The target is the bleomycin resistance protein.

Target sequence: MATIQFHTVTPILRIFSIPKADEFYLDYLGFTTDWSHRFSPDLPLYRQVSRGGLVLHLSEHHGDGSPGVHVRVTMTGLEAFHAELEGKKYGYLRPGIEEGHAEGAREMAVMDPFGNRITFCEGGES

Starting nanobody, numbered sequentially along the chain: QVQLQESGGGLVQAGGSLRLSCAGSGRLSSFDYVAWFRQAPGKEREFVSSINWPSGETVYRDSVKGRFTIARDNAANAVYLQMNSLKPEDTAVYYCAAYSHDVNRDYWGQGTQVTVSS

Predicted starting complex, target first:
């Protein structure tokens, strides 16, 4: 009998503009595009983007995702990431590091142009 | 590998109706999207309609809205395109296509001819 093992989860986030998604995910957050797909040039795009161990799918397709999705990502190096983002001038966003609920926990939330929210979390409980 | 097969094409007079079917050698429900495209002689292949298999949400090209209806049938393992109020400009080879996010691959049928005479 095979052992059940879950490995990863890949969030699918709804997007409505490729240029705006590129500015936010690629230029601002530093993701790279792994692959893209669409049936033809005028149809909805689906793509995988990644940075390190974080993998996201971005979809223009009807039926994928919904506004208000919130993804929380555990990480190390939050201060370095924050400093990287501060060195970039993305619109009027100025995300700060906030204390989380557990002692020592810190987090930084960003919102993409489509209402998807990503909170990067470091530290706190064991 | 899933293979797609279209059927139901033919010759019809303007104002008439046809129903196209797309069958798969494997489960169509394993796909995220199934769509219909068409290509007239000398023109680029163009989108006609799609359905998100899990949700049932549909999308239509503006010029066919209200005249064409895409539907899925899980029990029959098929997708249909009901085409009403056909016009000569609907004349084309119609293709069934399917896509899965998991494998980043699309699959295409060989097409079925639809000819609308005035």
């Amino acid at each position: 009998m095979a052992t059940i093992q879950f490995h990863t989860v890949t969030p699918i986030l709804r997007i409505f503009s490729i240029p705006k998604a590129d500015e936010f995910y690629l230029d601002y957050l530093g993701f790279t595009t792994d692959w893209s797909h669409r049936f033809s040039p005028d149809l909805p795009l689906y793509r995988q983007v990644s940075r390190g161990g974080l993998v996201l799918h971005l979809s223009e397709h009807h039926g994928d995702g919904s506004p208000g999705v919130h993804v929380r990502v555990t990480m190390t190096g939050l201060e370095a990431f924050h400093a990287e983002l501060e060195g970039k001038k993305y619109g009027y966003l100025r995300p700060g590091i906030e204390e989380g609920h557990a002692e020592g926990a810190r987090e930084m939330a960003v919102m993409d142009p489509f209402g998807n929210r990503i909170t990067f979390c470091e530290g706190g409980e064991s | 590998q899933v293979q797609l097969q279209e059927s139901g094409g033919g010759l019809v007079q303007a104002g008439g109706s046809l129903r196209l079917s797309c069958a798969g050698s494997g489960r169509l429900s394993s796909f995220d999207y199934v769509a219909w495209f068409r290509q007239a002689p000398g023109k680029e292949r163009e989108f006609v309609s799609s359905i998100n298999w899990p949700s049932g949400e549909t999308v239509y090209r503006d010029s066919v809205k209200g005249r064409f209806t895409i539907a899925r049938d899980n029990a029959a393992n098929a997708v249909y395109l009901q085409m009403n109020s056909l016009k000569p400009e609907d004349t084309a080879v119609y293709y069934c296509a399917a896509y899965s996010h998991d494998v980043n691959r699309d699959y295409w049928g060989q097409g079925t001819q639809v000819t609308v005479s005035s």

Every structure and effect described here comes from a computed assessment of the interface, with nothing measured.

## Trial 1

Y33->K/N52->Q/E57->M/H101->Y alters all three CDRs of the starting nanobody, which has no reliable placement and so no contacts to assign. Predicted affinity is lower. The variant cannot be placed either, leaving the cause unclear, and the starting design remains the baseline.

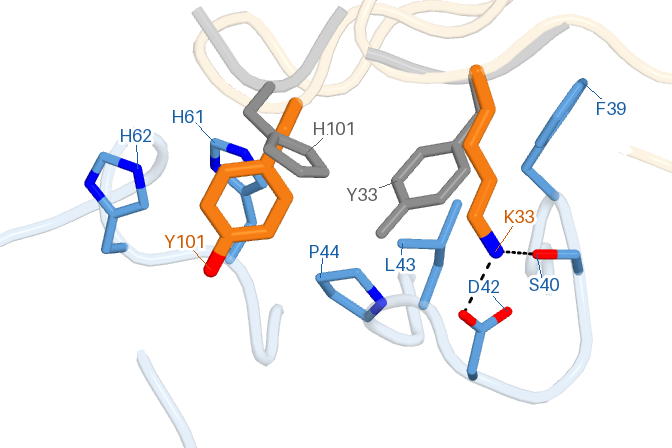
Y33->K/H101->Y near target F39, L43 and H61, with the old binder laid onto the new pose, old side chains gray, new ones orange and target residues blue. Here and below, any dashes link polar atoms that lie close in one sampled model; only those that persist from model to model count as bonds in the text.

## Trial 2

Y33->R/V59->L/Y99->R/D106->Y puts arginines in CDR1 and CDR3, enlarges a CDR2 side chain and removes an acid. The more positive binder has lower predicted affinity, and its position is still uncertain.

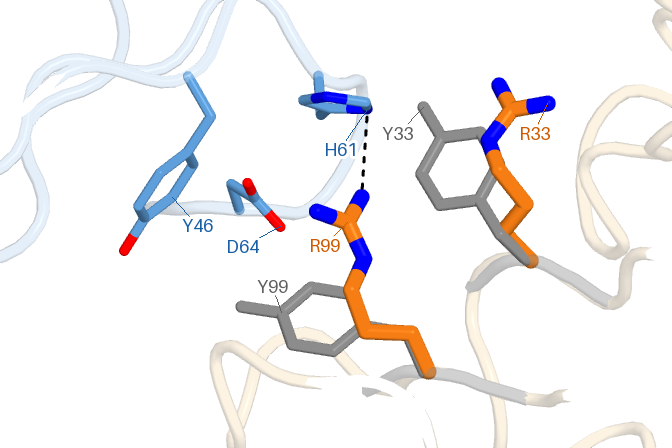
Y33->R/Y99->R with target Y46, H61 and D64, the old binder overlaid on the new pose.

## Trial 3

Y33->A/E57->Y/Y99->Q/H101->V takes three rings out of CDR1 and CDR3 and adds one to CDR2. This lowers predicted affinity, and no definite binding mode emerges.

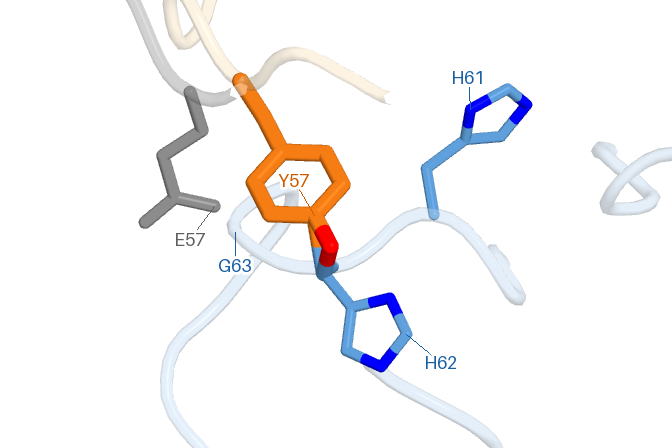
E57->Y beside target H61, H62 and G63.

## Trial 4

Y33->L/A97->I/Y99->N replaces two tyrosines and adds branched bulk at the base of CDR3. Predicted affinity falls below the baseline, with no trustworthy contacts to say why.

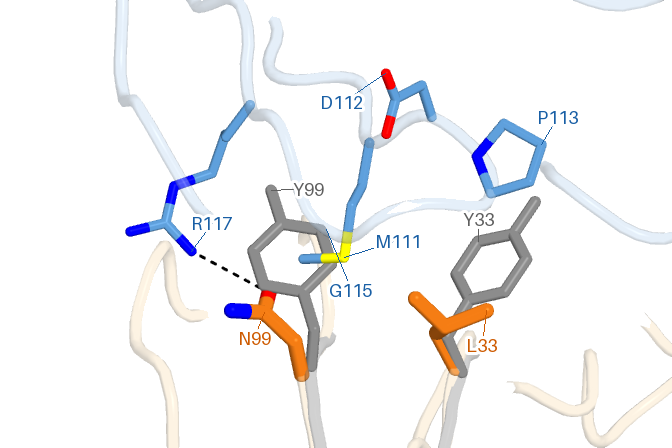
Y33->L/Y99->N with target M111, P113 and R117, the old binder overlaid on the new pose.

## Trial 5

Y33->Q/A97->K/N104->D gives CDR1 an amide and CDR3 two opposite charges. The result is lower predicted affinity and another unresolved interface.

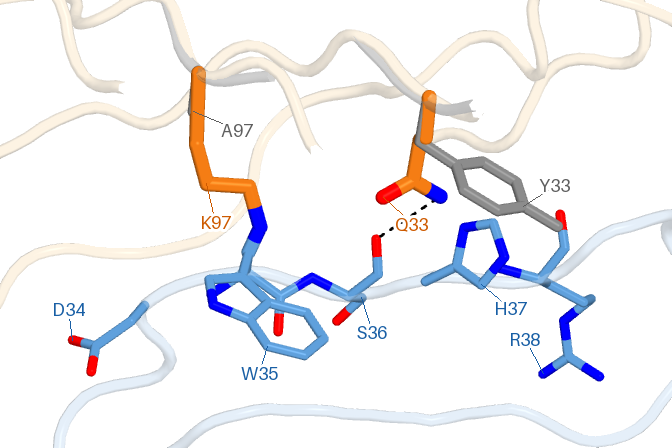
Y33->Q/A97->K with target D34 through R38, the old binder overlaid on the new pose.

## Trial 6

E57->R/Y99->L/D106->T reverses a CDR2 charge and removes a ring and an acid from CDR3. Predicted affinity is again lower, and the geometry is too uncertain to interpret.

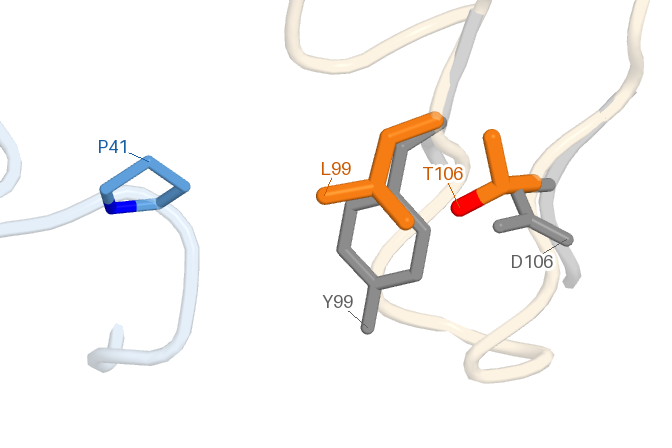
Y99->L/D106->T with target P41, the old binder overlaid on the new pose.

## Trial 7

Y33->E/Y99->V trades a CDR1 tyrosine for an acid and a CDR3 tyrosine for a small hydrophobe. The pair lowers predicted affinity and leaves the binder without a settled site.

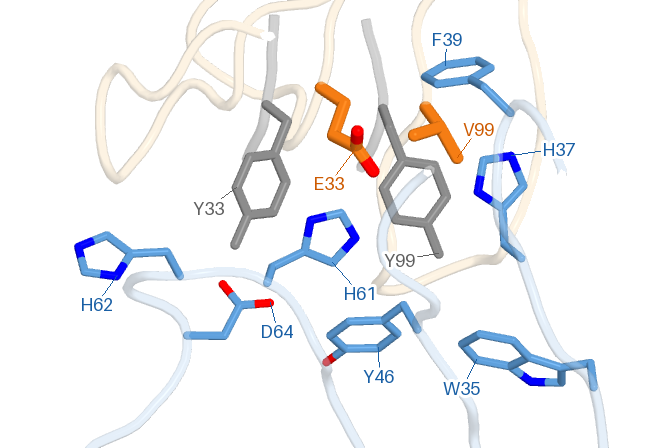
Y33->E/Y99->V among target H37, F39, Y46 and H61.

## Trial 8

Y33->E/D102->G, also made on the starting design, adds an acid to CDR1 and removes one from CDR3. Predicted affinity is higher, and this becomes the baseline.

The nanobody now has a defined site. Its E33 lies against target F39 and H61, hydrogen bonding to the latter, while G102 grazes target W35, Y46 and H57. Glycine may let the loop approach these rings without burying a charge. E33 did not suffice alongside V99 and D102, so the glycine, the retained Y99 or both probably matter.

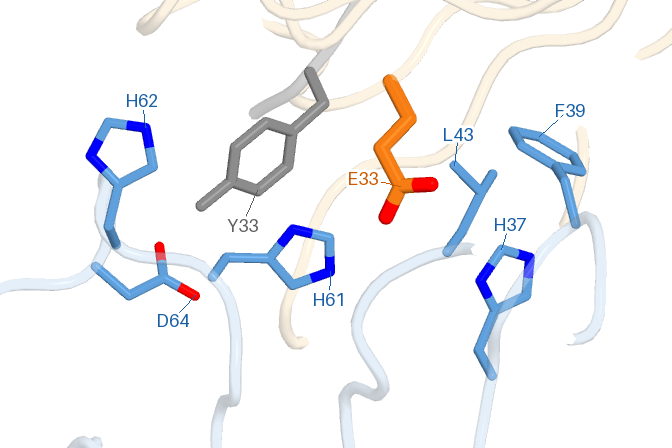
Y33->E with target H37, F39 and H61.

## Trial 9

E57->L/H101->Y changes two hydrogen bonding residues. Binder E57 bonds to target H62, while H101 sits against target Y46, H61 and D64 and bonds to the last two. Predicted affinity is much lower, and the defined placement disappears. Disrupting polar anchors on two loops together may be more than this baseline can bear.

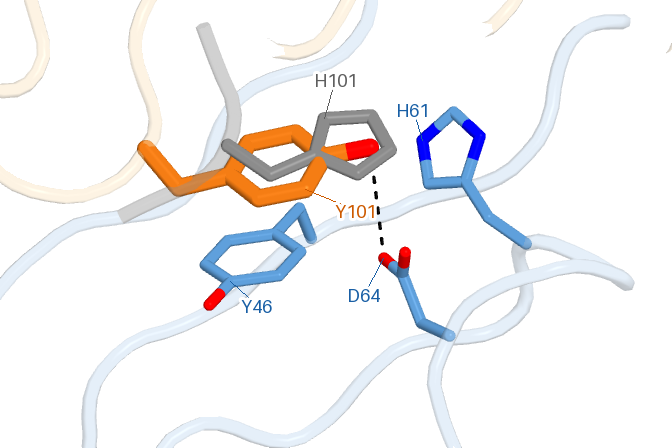
H101->Y near target Y46, H61 and D64.

## Trial 10

Next comes N52->E/E57->R/Y99->F. In the baseline, N52 skims target H61, E57 bonds to target H62, and Y99 rests on target H37 and F39. Predicted affinity comes out lower. Yet E52 and R57 contact and hydrogen bond to target H61 and H62 respectively, and F99 keeps the tyrosine's partners. The contacts do not explain the loss.

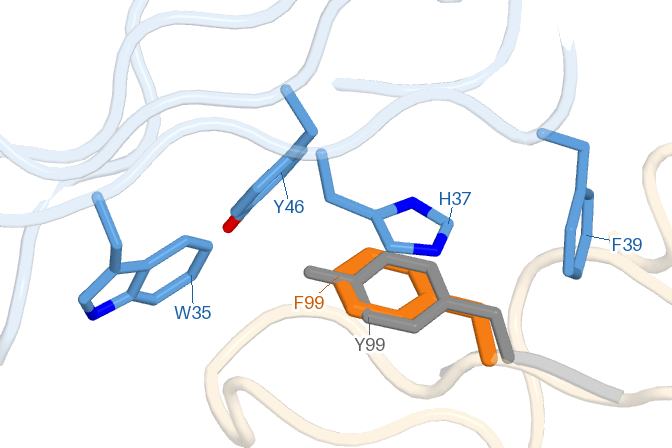
Y99->F among target W35, H37, F39 and Y46.

## Trial 11

E33->L/Y99->G/V103->Y/D106->E replaces two binder residues lying on target F39, namely E33 and Y99. It also changes V103, which brushes target W35, and D106, which hydrogen bonds to target H37. The variant has far lower predicted affinity and no dependable orientation. Losing both the ring at 99 and the hydrogen bond acceptor at 33 is a plausible cause.

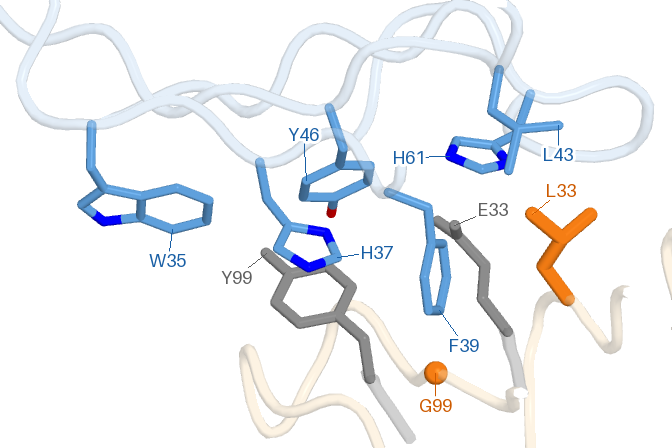
E33->L/Y99->G with target H37, F39 and H61.

## Trial 12

S55->T/V59->Q/G102->D/D106->A spans CDR2 and CDR3. Binder S55 and G102 make only glancing contacts, V59 leans on target L43, and D106 bonds to target H37. Predicted affinity drops, and the placement becomes uncertain. The aspartate returning beside the target's aromatic rings could be responsible, as could a disturbed hydrophobic contact or the missing hydrogen bond.

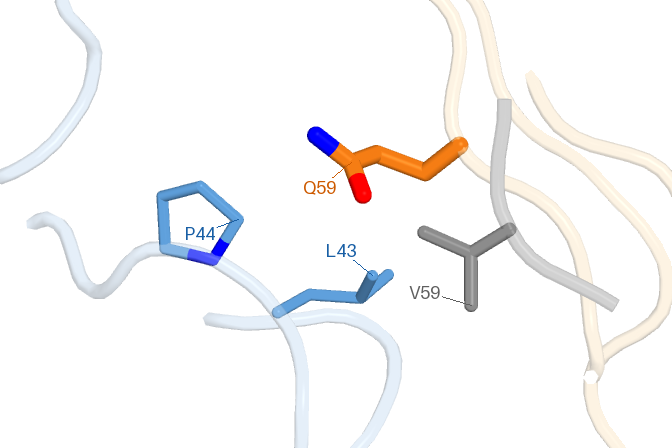
V59->Q beside target L43 and P44.

## Trial 13

D32->L/E57->L/V103->D/D106->E touches every CDR. Binder D32 sits near the like charge of target D64, E57 and D106 bond to target H62 and H37 respectively, and V103 just reaches target W35. Predicted affinity rises, and all four replacements enter the baseline.

L32 nestles against target Y46, H61 and D64, and L57 against target H62. E106 keeps the hydrogen bond and lies along target H37 and F39, while D103 has no consistent partner. Relieving the repulsion at 32 and adding packing probably outweigh the costs: E33 loses its bond to target H61, and H101 loses its packing there and its bond to target D64.

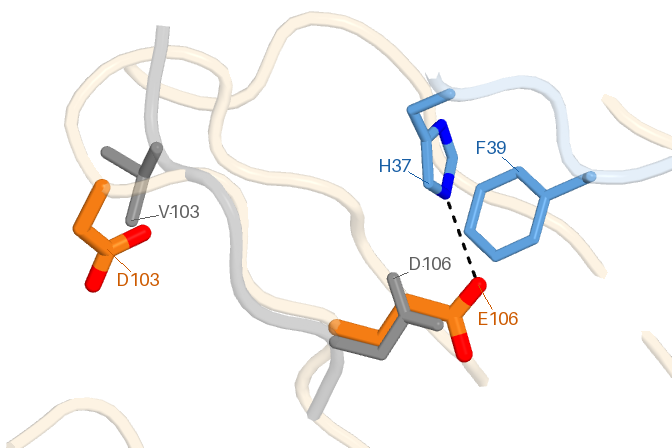
V103->D/D106->E with target H37 and F39.

## Trial 14

E33->F/S50->R/A97->S/N104->D alters binder E33 and A97, both on target F39, along with S50 at the edge of target L43 and N104 on target W35. Predicted affinity is much lower, with no clear binding geometry. Crowding around target F39, or new charges beside hydrophobic side chains, could account for it.

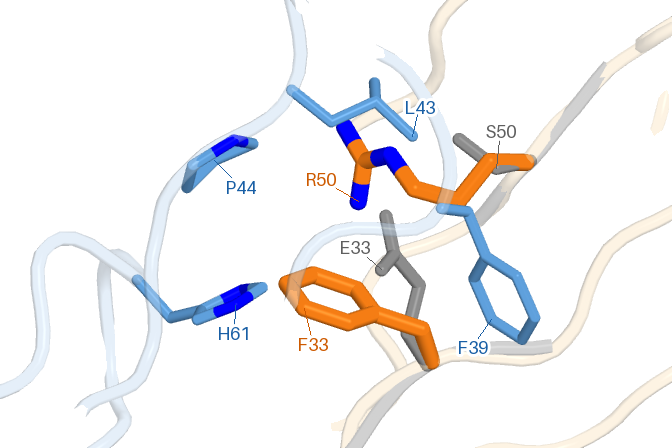
E33->F/S50->R with target F39, L43 and H61, the variant overlaid on the earlier design's pose.

## Trial 15

L32->D/E33->Y/S55->T/G102->D restores three starting residues and adds a methyl group in CDR2. Binder L32 touches target Y46, H61 and D64, E33 target F39, and S55 target H62, while G102 has no lasting contact. Predicted affinity falls sharply, and the binder can no longer be placed reliably. This supports a role for 32, 33 and 102 as a group, though T55 may contribute.

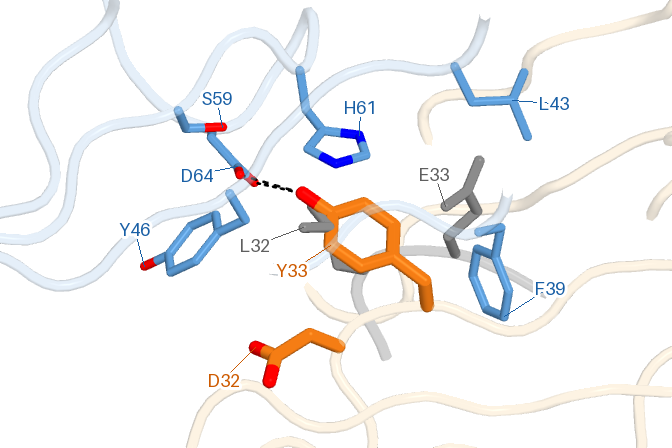
L32->D/E33->Y among target F39, Y46, H61 and D64.

## Trial 16

Before S50->I/L57->P/E106->D, binder S50 grazes target L43, L57 rests on target H62, and E106 engages target H37 and F39. Predicted affinity is essentially unchanged, so the baseline stays.

I50 reaches target F39 and L43, and P57 and D106 keep their predecessors' contacts. Binder N52 and S55 gain hydrogen bonds to target H62, and Y99 meets target Y46. However, L32 leaves target Y46 and D64, and binder A35 leaves target F39, so gains and losses may cancel.

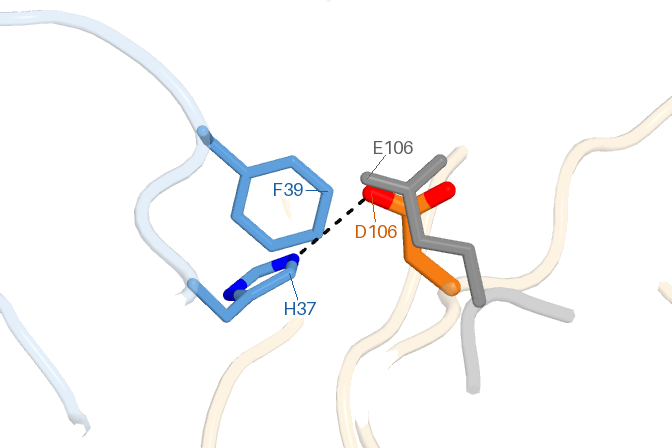
E106->D beside target H37 and F39.

## Trial 17

N52->L/P54->A/H101->Y replaces an asparagine hydrogen bonded to target H61, a proline skimming target G63 and a histidine resting on target Y46. Predicted affinity is higher, and all three replacements are kept.

The nanobody shifts, with L52 on target H61, Y101 on target W35 and A54 making no steady contact. L32 trades target H61 and D64 for W35 and H37, E33 gains a hydrogen bond to target H37, and framework F47 leaves target S40. Better coverage of the target's aromatic strand residues may explain the gain. H101->Y also appeared in two losing variants, so its value may depend on its neighbours.

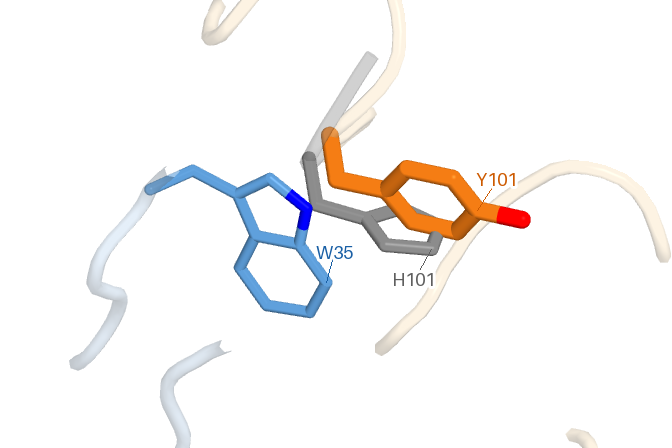
H101->Y with target W35, the old binder overlaid on the new pose.

## The resulting design

Trial 17 gives the best design, with far higher predicted affinity than the start and a confidently modelled interface. It carries D32->L/Y33->E/N52->L/P54->A/E57->L/H101->Y/D102->G/V103->D/D106->E.

Final sequence: QVQLQESGGGLVQAGGSLRLSCAGSGRLSSFLEVAWFRQAPGKEREFVSSILWASGLTVYRDSVKGRFTIARDNAANAVYLQMNSLKPEDTAVYYCAAYSYGDNREYWGQGTQVTVSS

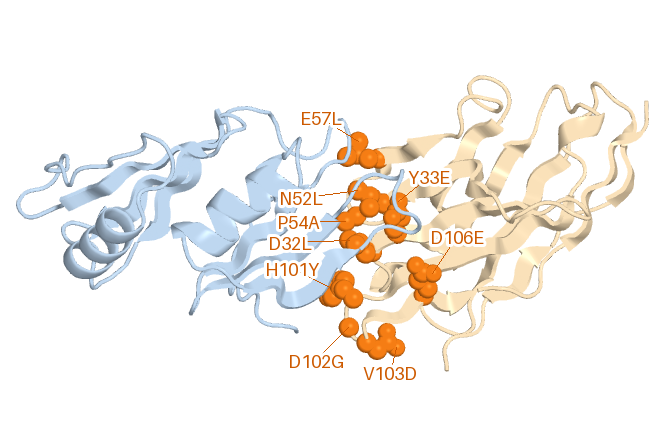
The whole final complex, with the target pale blue, the binder pale orange and side chains that differ from the start as orange spheres.

## What this target wants

The predictions favor covering the target's W35, H37, F39 and Y46. Binder E33, A35, F37, A97 and E106 surround target F39, while Y99 and Y101 bring rings to target H37 and W35 respectively. CDR1 does best with leucine at 32 for packing and glutamate at 33 to hydrogen bond to a target histidine. In this context, leucines at 52 and 57 suit the target's H61 to D64 loop, and hydrophobic F47 and V59 meet target L43 and P44.

The predictions also favor glycine over aspartate at 102, no acid at 32 near target D64, and keeping Y99, since every variant that replaced it lost. Extra hydrogen bonds alone do not ensure higher predicted affinity. Because the replacements always came in groups, these preferences are best supported in combination.